The target is an IrrE N-terminal-like domain-containing protein from Clostridia.

Target sequence: MNKLFDIYADLHEAGVRMFDCEVGFAKAVTVELDDQFAVFIDPSQLSDSAEEACVVAHEAGHIMTGATHRVDSPLDLITRHERRAERWAIERLLPFDELCCALRAGIREPWELAEHFNLPPEFVVRALHFYQETRGFLCSQTEARNVLAFFGHVDI

Starting minibinder: MKEKKVKLTAHPPDGQPMSQLEVLIEMIDFLRRKIASLPPDTPKEIKEELEEILEALERKLEKIRKAQ

Structure prediction before any mutation:
């Protein structure tokens, strides 16, 4: 849970206004007006702290990276902004060095990593694919057994 | 008049994507209902902050509709 509270602290320090309310149509909404940010979070739609961490981290990623877009932004810019926000969230919630440490300790399967980091398994799978693409380690969606061999070669 | 930069992101409950215009319309509707339902003892500053956000979003929607 420390990472979620760290993200909330980052948002507070950045001057982001946080509203907890029953939004309904969305789990969270971020509004930017002239570089001022408000985040509306619907706690009634968040099943656990793992989901909350992912939702909050993604919104924080938009804010912290400036990966925001206008209503009329082109699709390729919107896609790039979503990728930047997702990268921020992955690196914040599942840092590469902590992933490597967990793998060396024998925590290798996505469901084991999800429990270890307190994150949804589908987020862990996206994070593993992200690191495989950007850092060159190979990991299947359901199996990490070859990842230990690969990272045993890479000493991080 | 300085044009306000208005940006919205939303995380829908079923994961189905929403267009930016849909998010804008839904957020306006949400804020109107929320402000109307605020308890009378809500701090003045909080109500004013929500009203400022709503007003900015309403201006953005009007601008989009006039440009169509």
């Amino acid at each position: 849970m420390n990472k979620l509270f760290d993200i909330y602290a980052d948002l507070h320090e950045a001057g982001v206004r946080m509203f907890d309310c029953e939004v309904g149509f969305a789990k969270a909404v971020t509004v930017e007006l002239d570089d001022q940010f408000a985040v509306f979070i619907d706690p009634s739609q968040l099943s656990d702290s793992a989901e909350e961490a992912c939702v909050v981290a993604h919104e924080a990623g938009h804010i912290m990276t400036g990966a925001t877009h206008r209503v009329d932004s082109p699709l390729d810019l919107i896609t790039r902004h979503e990728r930047r926000a997702e990268r921020w969230a992955i690196e914040r919630l599942l840092p590469f060095d902590e992933l490597c440490c967990a793998l060396r300790a024998g925590i290798r399967e996505p469901w084991e990593l999800a429990e270890h980091f307190n994150l949804p398994p589908e987020f862990v799978v996206r994070a593993l694919h992200f690191y495989q693409e950007t850092r060159g380690f190979l990991c299947s969606q359901t199996e990490a057994r070859n990842v230990l061999a690969f990272f045993g070669h890479v000493d991080i | 008049m300085k044009e306000k930069k208005v940006k919205l992101t939303a995380h829908p409950p079923d994961g189905q994507p929403m267009s930016q215009l849909e998010v804008l319309i839904e957020m306006i509707d949400f804020l109107r209902r929320k402000i109307a339902s605020l308890p009378p003892d809500t701090p003045k500053e909080i109500k004013e902050e929500l009203e400022e956000i709503l007003e900015a979003l309403e201006r953005k929607l009007e601008k989009i509709r006039k440009a169509q």

All structures and binding changes here come from a computational model judging predicted interfaces, and none is measured.

## Mutant 1

Q: On the binder, Ala10 in the strand grazes target Ala26, Ala28 and Val29, while Leu31 in the first helix rests on target Phe40. Does changing alanine 10 to leucine and leucine 31 to glutamine enhance binding?

A: No, predicted binding falls sharply, and the starting design stays. Leu10 reaches target Phe25 and Val29, and Gln31 still meets Phe40, but binder Lys5 loses a backbone hydrogen bond to target Asp34. Crowding of the strand or a polar amide on a hydrophobic patch could be responsible.

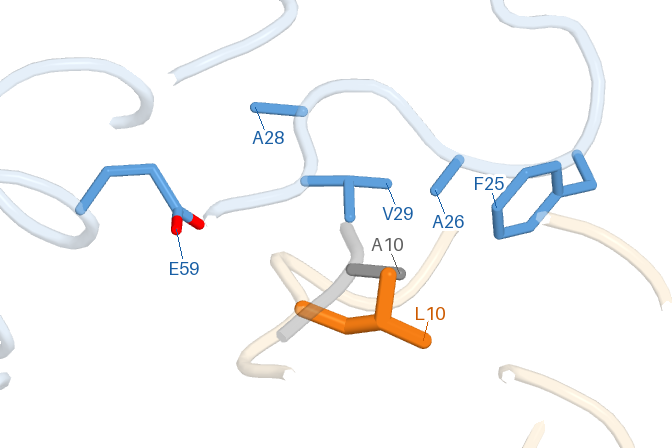
Alanine 10 to leucine near target Phe25, Ala28 and Val29, with the old side chain gray, the new one orange and target residues blue. Here and below, any dashes link polar atoms that lie close in one sampled model; only those that persist from model to model count as bonds in the text.

## Mutant 2

Q: Binder Leu8 lies against target Val31, and Lys34 only brushes target Cys21. Are leucine 8 to glutamine and lysine 34 to histidine bad news for binding?

A: Yes, modelled binding suffers, and both are dropped. Gln8 makes a backbone hydrogen bond with target His69 but leaves Val31, while His34 remains marginal. Losing a hydrophobic side chain at position 8 is a plausible cause, though the mutations are not separated.

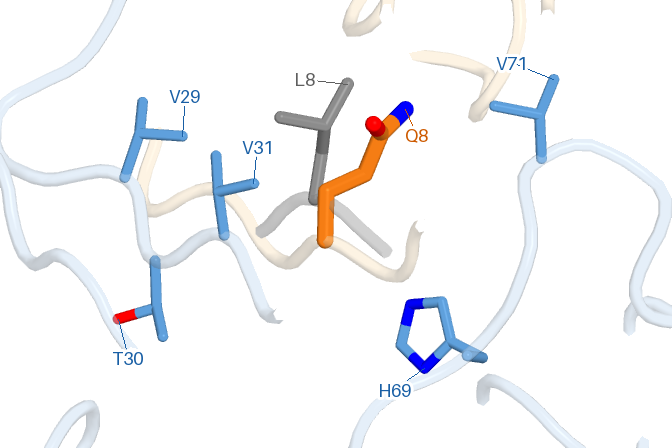
Leucine 8 to glutamine, with target Val31, His69 and Val71.

## Mutant 3

Q: Pro13, in the loop after the binder's strand, leans on target Phe25. Does proline 13 to lysine damage binding?

A: It doesn't; computed binding is stable, and the starting design remains the best design so far. Lys13 keeps the Phe25 contact, reaches target Gln45 and hydrogen bonds to the backbone of target Gly24. These gains may be offset by the loss of proline's rigidity.

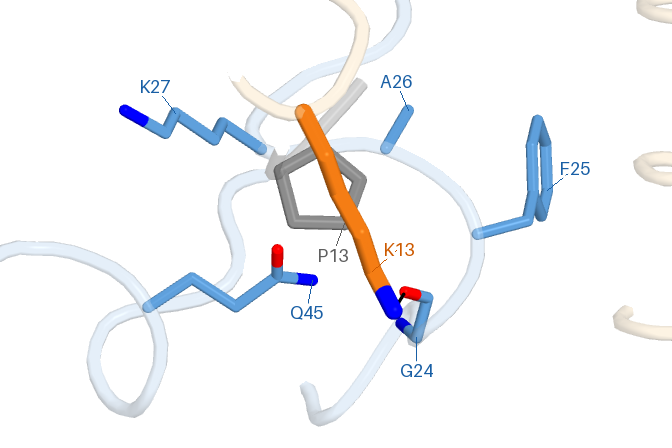
Proline 13 to lysine, with target Gly24, Phe25 and Gln45.

## Mutant 4

Q: Glu3, near the binder's N-terminus, hardly reaches target Asp34. Does glutamate 3 to aspartate make the binder bind better?

A: No, predicted binding stays about the same, and the mutation is not kept. Asp3 has no lasting contact with the target. Shortening a side chain at the fringe while preserving its charge probably changes little.

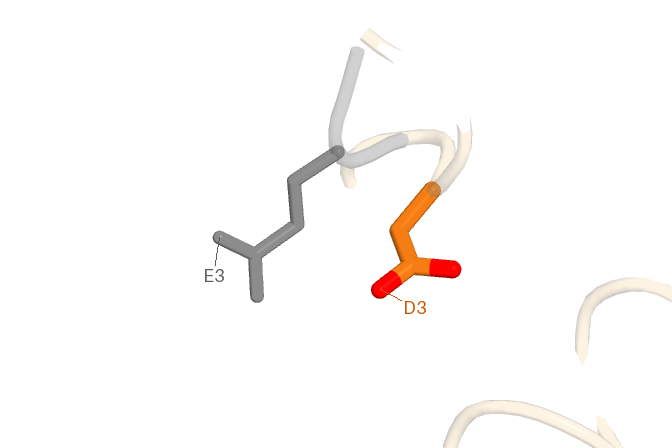
Glutamate 3 to aspartate, with no target residue near enough to draw.

## Mutant 5

Q: Gln20, in the binder's first helix, hydrogen bonds to target His69 and touches target Val71. Does glutamine 20 to alanine tend to improve or spoil binding?

A: In the model it seems to do neither, so Gln20 stays. Ala20 retains the Val71 contact and gives up His69. That hydrogen bond appears dispensable, perhaps because water can replace it.

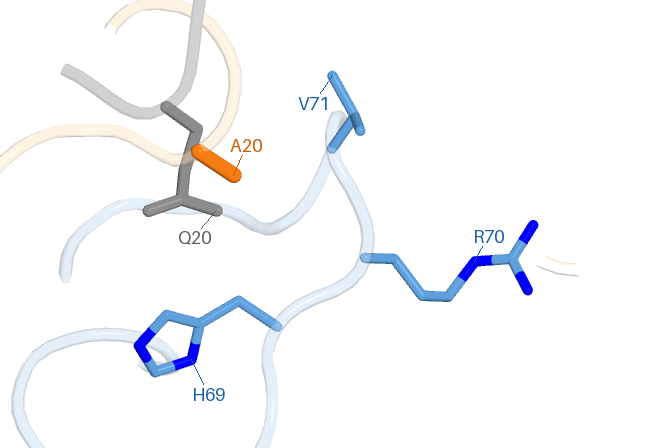
Glutamine 20 to alanine, with target His69, Arg70 and Val71.

## Mutant 6

Q: Binder His11 pairs its backbone with target Lys27 and Ala28, and packs against Lys27 and Val55. If the best design so far acquires histidine 11 to tyrosine, which way does binding move?

A: Upward, by prediction, and this mutant becomes the best design so far. Tyr11 preserves those contacts and adds packing with target Ala28 and His58. The larger ring likely fills the space between the target's strand and helix more completely.

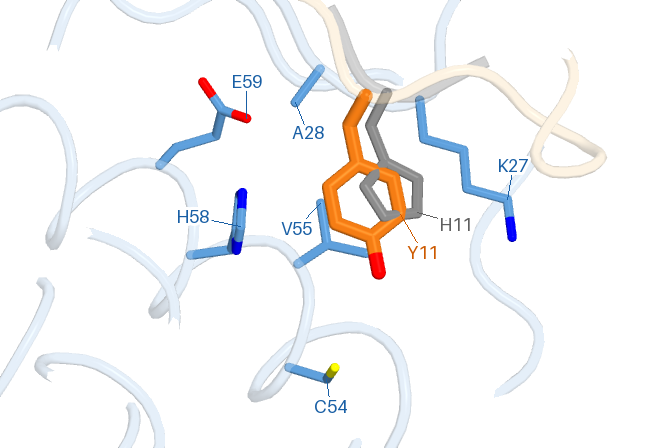
Histidine 11 to tyrosine, with target Lys27, Ala28, Val55 and His58.

## Mutant 7

Q: Glu49, in the binder's second helix, forms a salt bridge with target Arg17 and lies against target Phe19. Does glutamate 49 to arginine enhance binding?

A: No, computed binding is essentially unaltered, and Glu49 stays. Arg49 loses both partners and only skims target Leu33 and Gln36. Either the original salt bridge is worth little, or a new one between binder Asp14 and target Lys27 compensates.

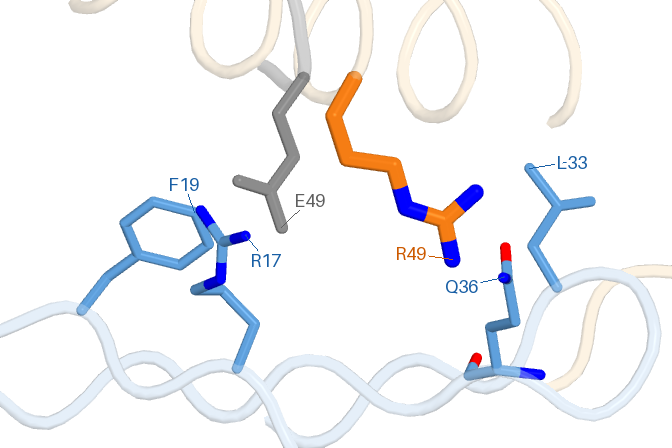
Glutamate 49 to arginine, with target Arg17, Phe19, Leu33 and Gln36.

## Mutant 8

Q: Val6, at the start of the binder's strand, sits against target Leu33. Is valine 6 to tyrosine bad news for binding?

A: Yes, predicted binding suffers, so Val6 stays. Tyr6 meets target Val71 instead of Leu33, and binder Lys7 and Lys60 lose their packing with target Arg70 and Val71, respectively. A compact, beta-branched residue probably suits this strand position better than a ring that displaces its neighbours.

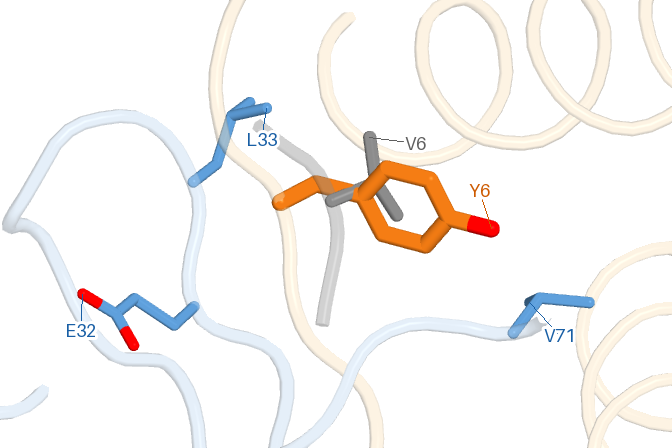
Valine 6 to tyrosine, with target Glu32, Leu33 and Val71.

## Mutant 9

Q: Binder Leu8 touches target Val31 and now shares a backbone hydrogen bond with target His69. Pro13 contacts target Phe25 and Lys27, hydrogen bonding to the latter through its backbone. Do leucine 8 to methionine and proline 13 to lysine damage binding?

A: They don't; modelled binding improves, and both join Tyr11 in the best design so far. Met8 keeps leucine's partners, while Lys13 lies along target Phe25, Ala26 and Gln45. Lys13 alone was neutral earlier, which hints that flexible, hydrophobic methionine fits better. However, that test preceded Tyr11, and Met8 is never tried alone.

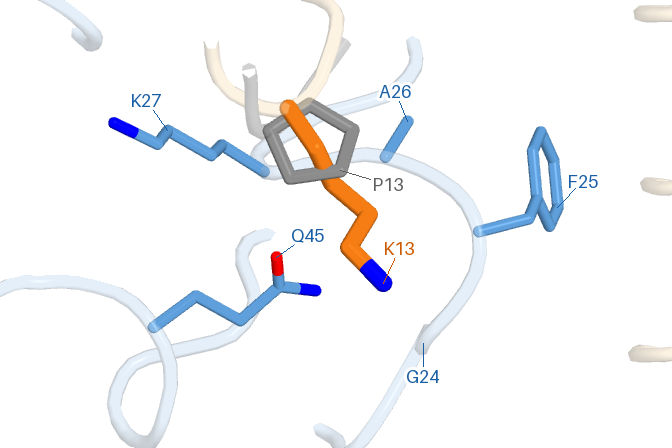
Proline 13 to lysine, with target Phe25, Ala26, Lys27 and Gln45.

## Mutant 10

Q: Binder Lys4 rests on target Asp34. Thr9 pairs its backbone with target Thr30, hydrogen bonds to Glu59 and touches His62, Thr68 and His69. Do lysine 4 to tyrosine and threonine 9 to serine make the binder bind better?

A: No, predicted binding stays about the same, and neither is adopted here. Tyr4 adds a contact with target Leu33. Ser9 keeps the hydrogen bonds and His62 but, lacking threonine's methyl group, loses Thr68 and His69. A gain and a loss may cancel.

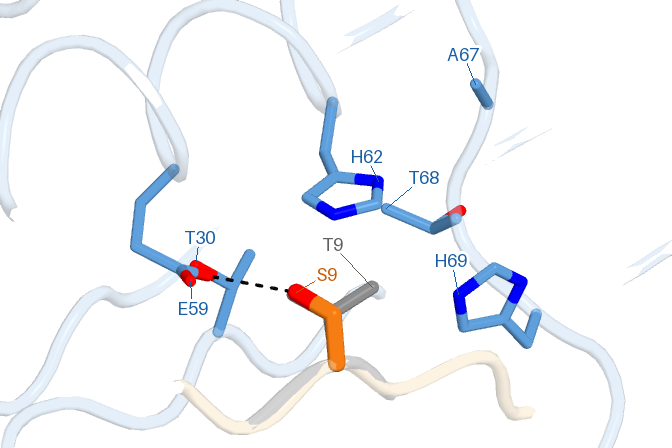
Threonine 9 to serine, with target Thr30, Glu59, His62, Thr68 and His69.

## Mutant 11

Q: Binder Leu31 touches target Phe40, and Lys60 in the second helix touches target Val71. Do leucine 31 to phenylalanine and lysine 60 to arginine tend to improve or spoil binding?

A: They tend to spoil it in the model, and both are discarded. Phe31 adds target Val31, and Arg60 gains a salt bridge with target Asp72. Yet binder Val6 loses target Leu33, and Thr9 loses target Thr68 and His69. The added bulk may unseat the strand, though either mutation could be at fault.

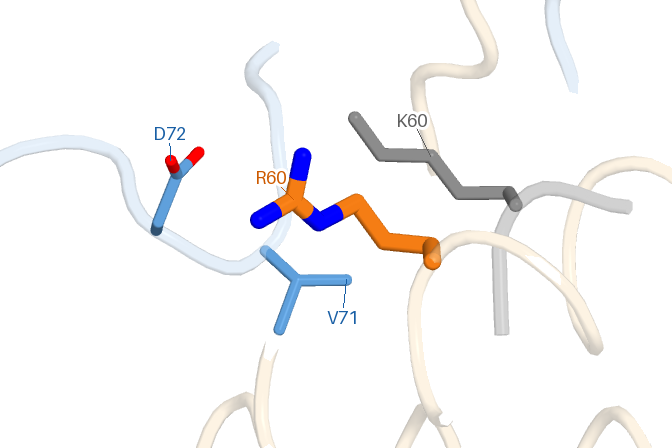
Lysine 60 to arginine, with target Val71 and Asp72.

## Mutant 12

Q: Ala56, in the binder's second helix, sits against target Leu33. If the best design so far acquires alanine 56 to leucine, which way does binding move?

A: Downward, by prediction, so Ala56 stays. Leu56 still touches Leu33, and the contacts offer no clear explanation. There may simply be too little room for a larger side chain.

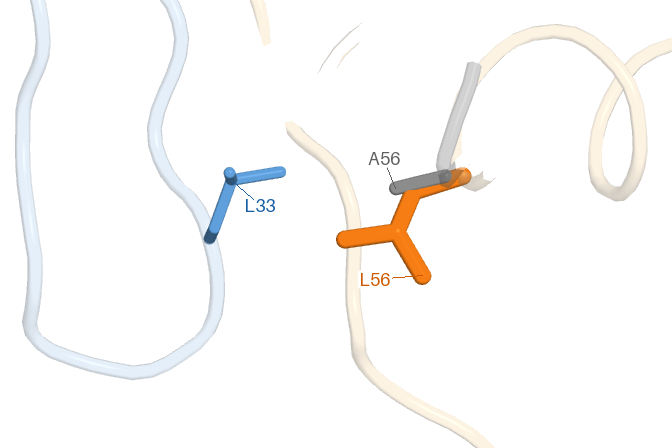
Alanine 56 to leucine, with target Leu33.

## Mutant 13

Q: Binder Lys4 contacts target Asp34. Lys60 contacts target Val71 and, in the starting design, lies near the like-charged target Arg70. Does changing lysine 4 to tyrosine and lysine 60 to glutamate enhance binding?

A: Yes, it enhances computed binding, and both enter the best design so far. Tyr4 covers target Leu33 and Asp34, while Glu60 forms a salt bridge with Arg70. That arginine also gains packing from binder Lys5 and a hydrogen bond from the Val6 backbone. Replacing a positive charge near Arg70 plausibly helps, but Tyr4 may contribute too.

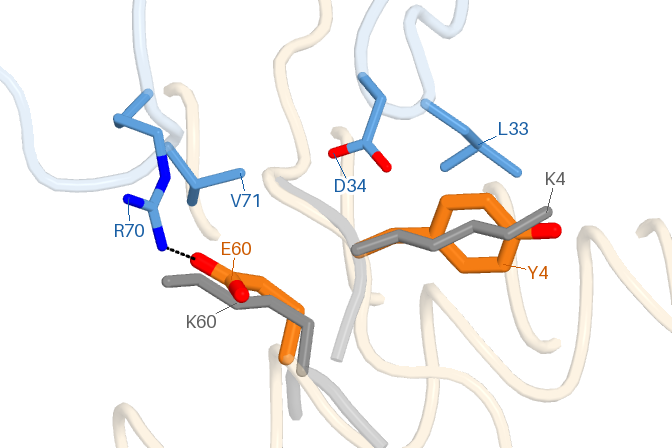
Lysine 4 to tyrosine and lysine 60 to glutamate, with target Leu33, Asp34, Arg70 and Val71.

## Mutant 14

Q: Val23, in the binder's first helix, makes only glancing contact with target Phe25 and Val29. Is valine 23 to isoleucine bad news for binding?

A: No, the prediction is neutral news, and Val23 stays. Ile23 merely grazes Phe25, so its extra carbon apparently finds no useful target surface.

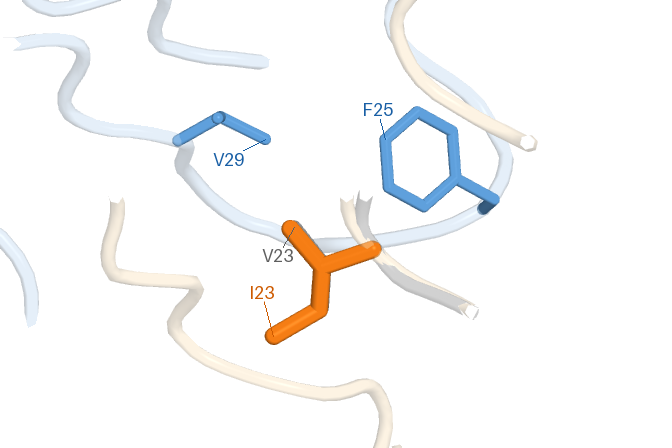
Valine 23 to isoleucine, with target Phe25 and Val29.

## Mutant 15

Q: Binder Pro12 lightly brushes target Ala26 and Lys27, and Leu31 rests on target Phe40. Do proline 12 to asparagine and leucine 31 to valine damage binding?

A: They do; predicted binding suffers, and neither is kept. Asn12 scarcely meets Lys27, and Val31 has no stable target contact. Valine may be too short to reach Phe40 and is less suited to a helix, while removing proline may loosen the loop.

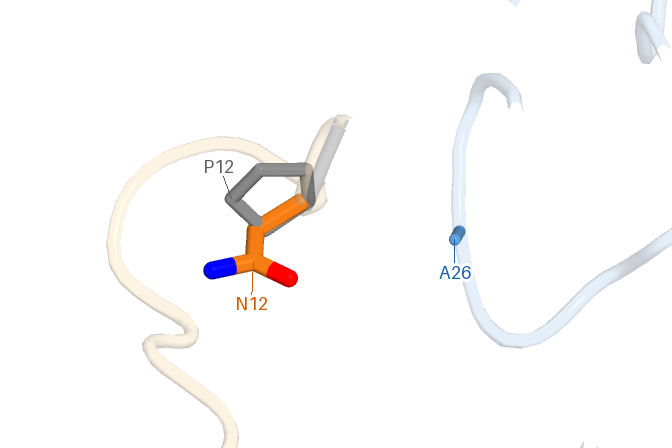
Proline 12 to asparagine, with target Ala26.

## Mutant 16

Q: Binder Val6 touches target Leu33, and its backbone hydrogen bonds to target Arg70. Leu21 in the first helix just reaches target Val71. Do valine 6 to glutamine and leucine 21 to methionine make the binder bind better?

A: No, it is predicted to bind worse, and both are dropped. Met21 settles against Val71 and Gln6 keeps Leu33, but the Arg70 bond disappears, along with the hydrogen bonds from binder Lys5 to target Asp34. This suggests that the start of the strand frays without valine, although Met21 is not ruled out.

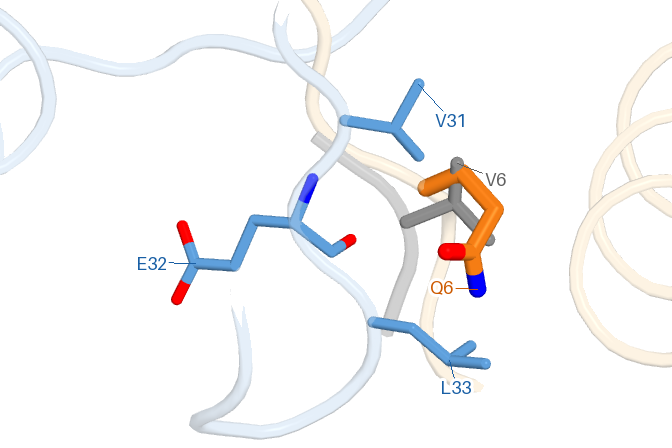
Valine 6 to glutamine, with target Val31, Glu32 and Leu33.

## Mutant 17

Q: Binder Val6 engages target Leu33 and Arg70, while Lys13 lies along target Phe25 and Gln45. Do valine 6 to histidine and lysine 13 to tyrosine tend to improve or spoil binding?

A: They spoil modelled binding badly, so the best design so far is unchanged. His6 keeps Leu33 but loses the Arg70 bond, and Tyr13 leaves both of lysine's partners, only skimming target Lys27. Weakened contacts at both ends of the strand may explain the large drop.

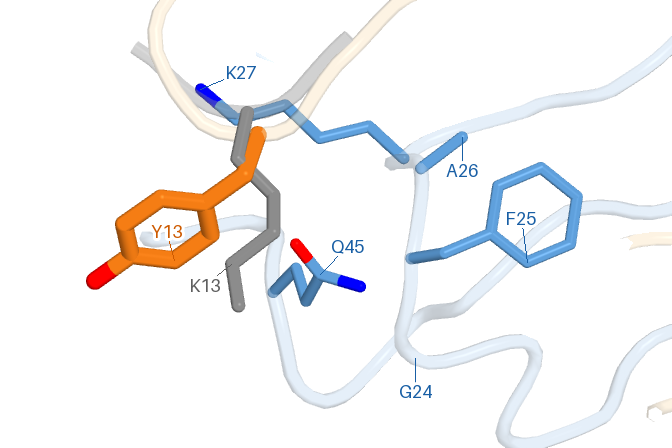
Lysine 13 to tyrosine, with target Phe25, Lys27 and Gln45.

## Mutant 18

Q: Binder Val6 contacts target Leu33 and Arg70, and Met18 in the loop lies on target Phe25. If the best design so far acquires valine 6 to tryptophan and methionine 18 to valine, which way does binding move?

A: Steeply downward, by prediction, and both are rejected. Trp6 trades its partners for target Val71, much as tyrosine did, and binder Lys5 and Lys7 stop packing against Arg70. Val18 loses Phe25. Too much bulk at one site and too little reach at the other could both contribute.

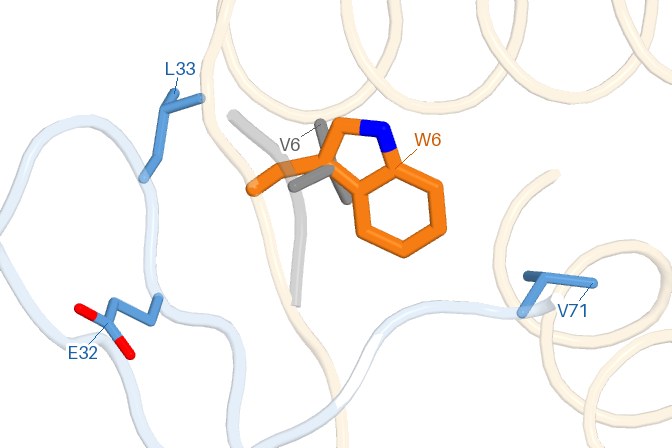
Valine 6 to tryptophan, with target Glu32, Leu33 and Val71.

## Mutant 19

Q: Binder Glu26 in the first helix touches target Phe25, and Glu60 forms a salt bridge with target Arg70. Does changing glutamate 26 to glutamine and glutamate 60 to aspartate enhance binding?

A: No, computed binding is about the same, and neither is kept. Gln26 still touches Phe25, while the shorter Asp60 loses the salt bridge and only brushes target Val71. Unless Gln26 compensates, avoiding a positive charge at position 60 may matter more than the bridge itself.

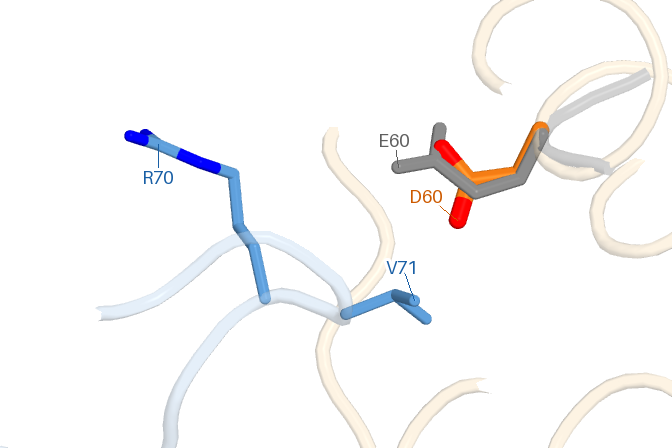
Glutamate 60 to aspartate, with target Arg70 and Val71.

## What the predictions favor

The best design overall is mutant 13, which carries lysine 4 to tyrosine, leucine 8 to methionine, histidine 11 to tyrosine, proline 13 to lysine and lysine 60 to glutamate. Its interface is modelled with confidence, and it is predicted to bind far better than the starting design.

Final sequence: MKEYKVKMTAYPKDGQPMSQLEVLIEMIDFLRRKIASLPPDTPKEIKEELEEILEALERELEKIRKAQ

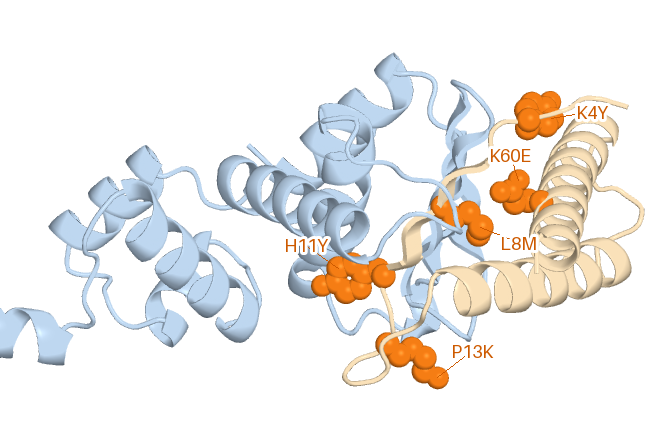
The final complex, with the target pale blue, the binder pale orange and the side chains that differ from the start as orange spheres.

The predictions favor a binder strand that pairs its backbone with the target from Lys27 to Asp34. Along that strand, they favor compact valine at position 6 against target Leu33, a hydrophobic chain such as methionine at 8, and a hydroxyl at 9 for target Glu59. Tyrosine at 11, against target Val55 and His58, is the only mutation that improves predicted binding when tried alone.

Beside the strand, the favored design covers target Phe25 and Phe40 with hydrophobic side chains, including binder Met18, Met27, Leu31, Leu50 and Ile53. It keeps position 56 small and places an acidic residue at 60, near target Arg70. Tyr4 and Lys13 belong to improved pairs, but neither shows a benefit of its own.

The predictions argue against rings or glutamine at binder position 6 and extra bulk at 56. Replacing Leu31, enlarging Ala10, shortening Met18 and putting glutamine at 8 or tyrosine at 13 also look unfavorable, though each is tested only alongside another mutation. Extra contacts or salt bridges do not guarantee a predicted gain, especially when they come at the cost of the strand's fit.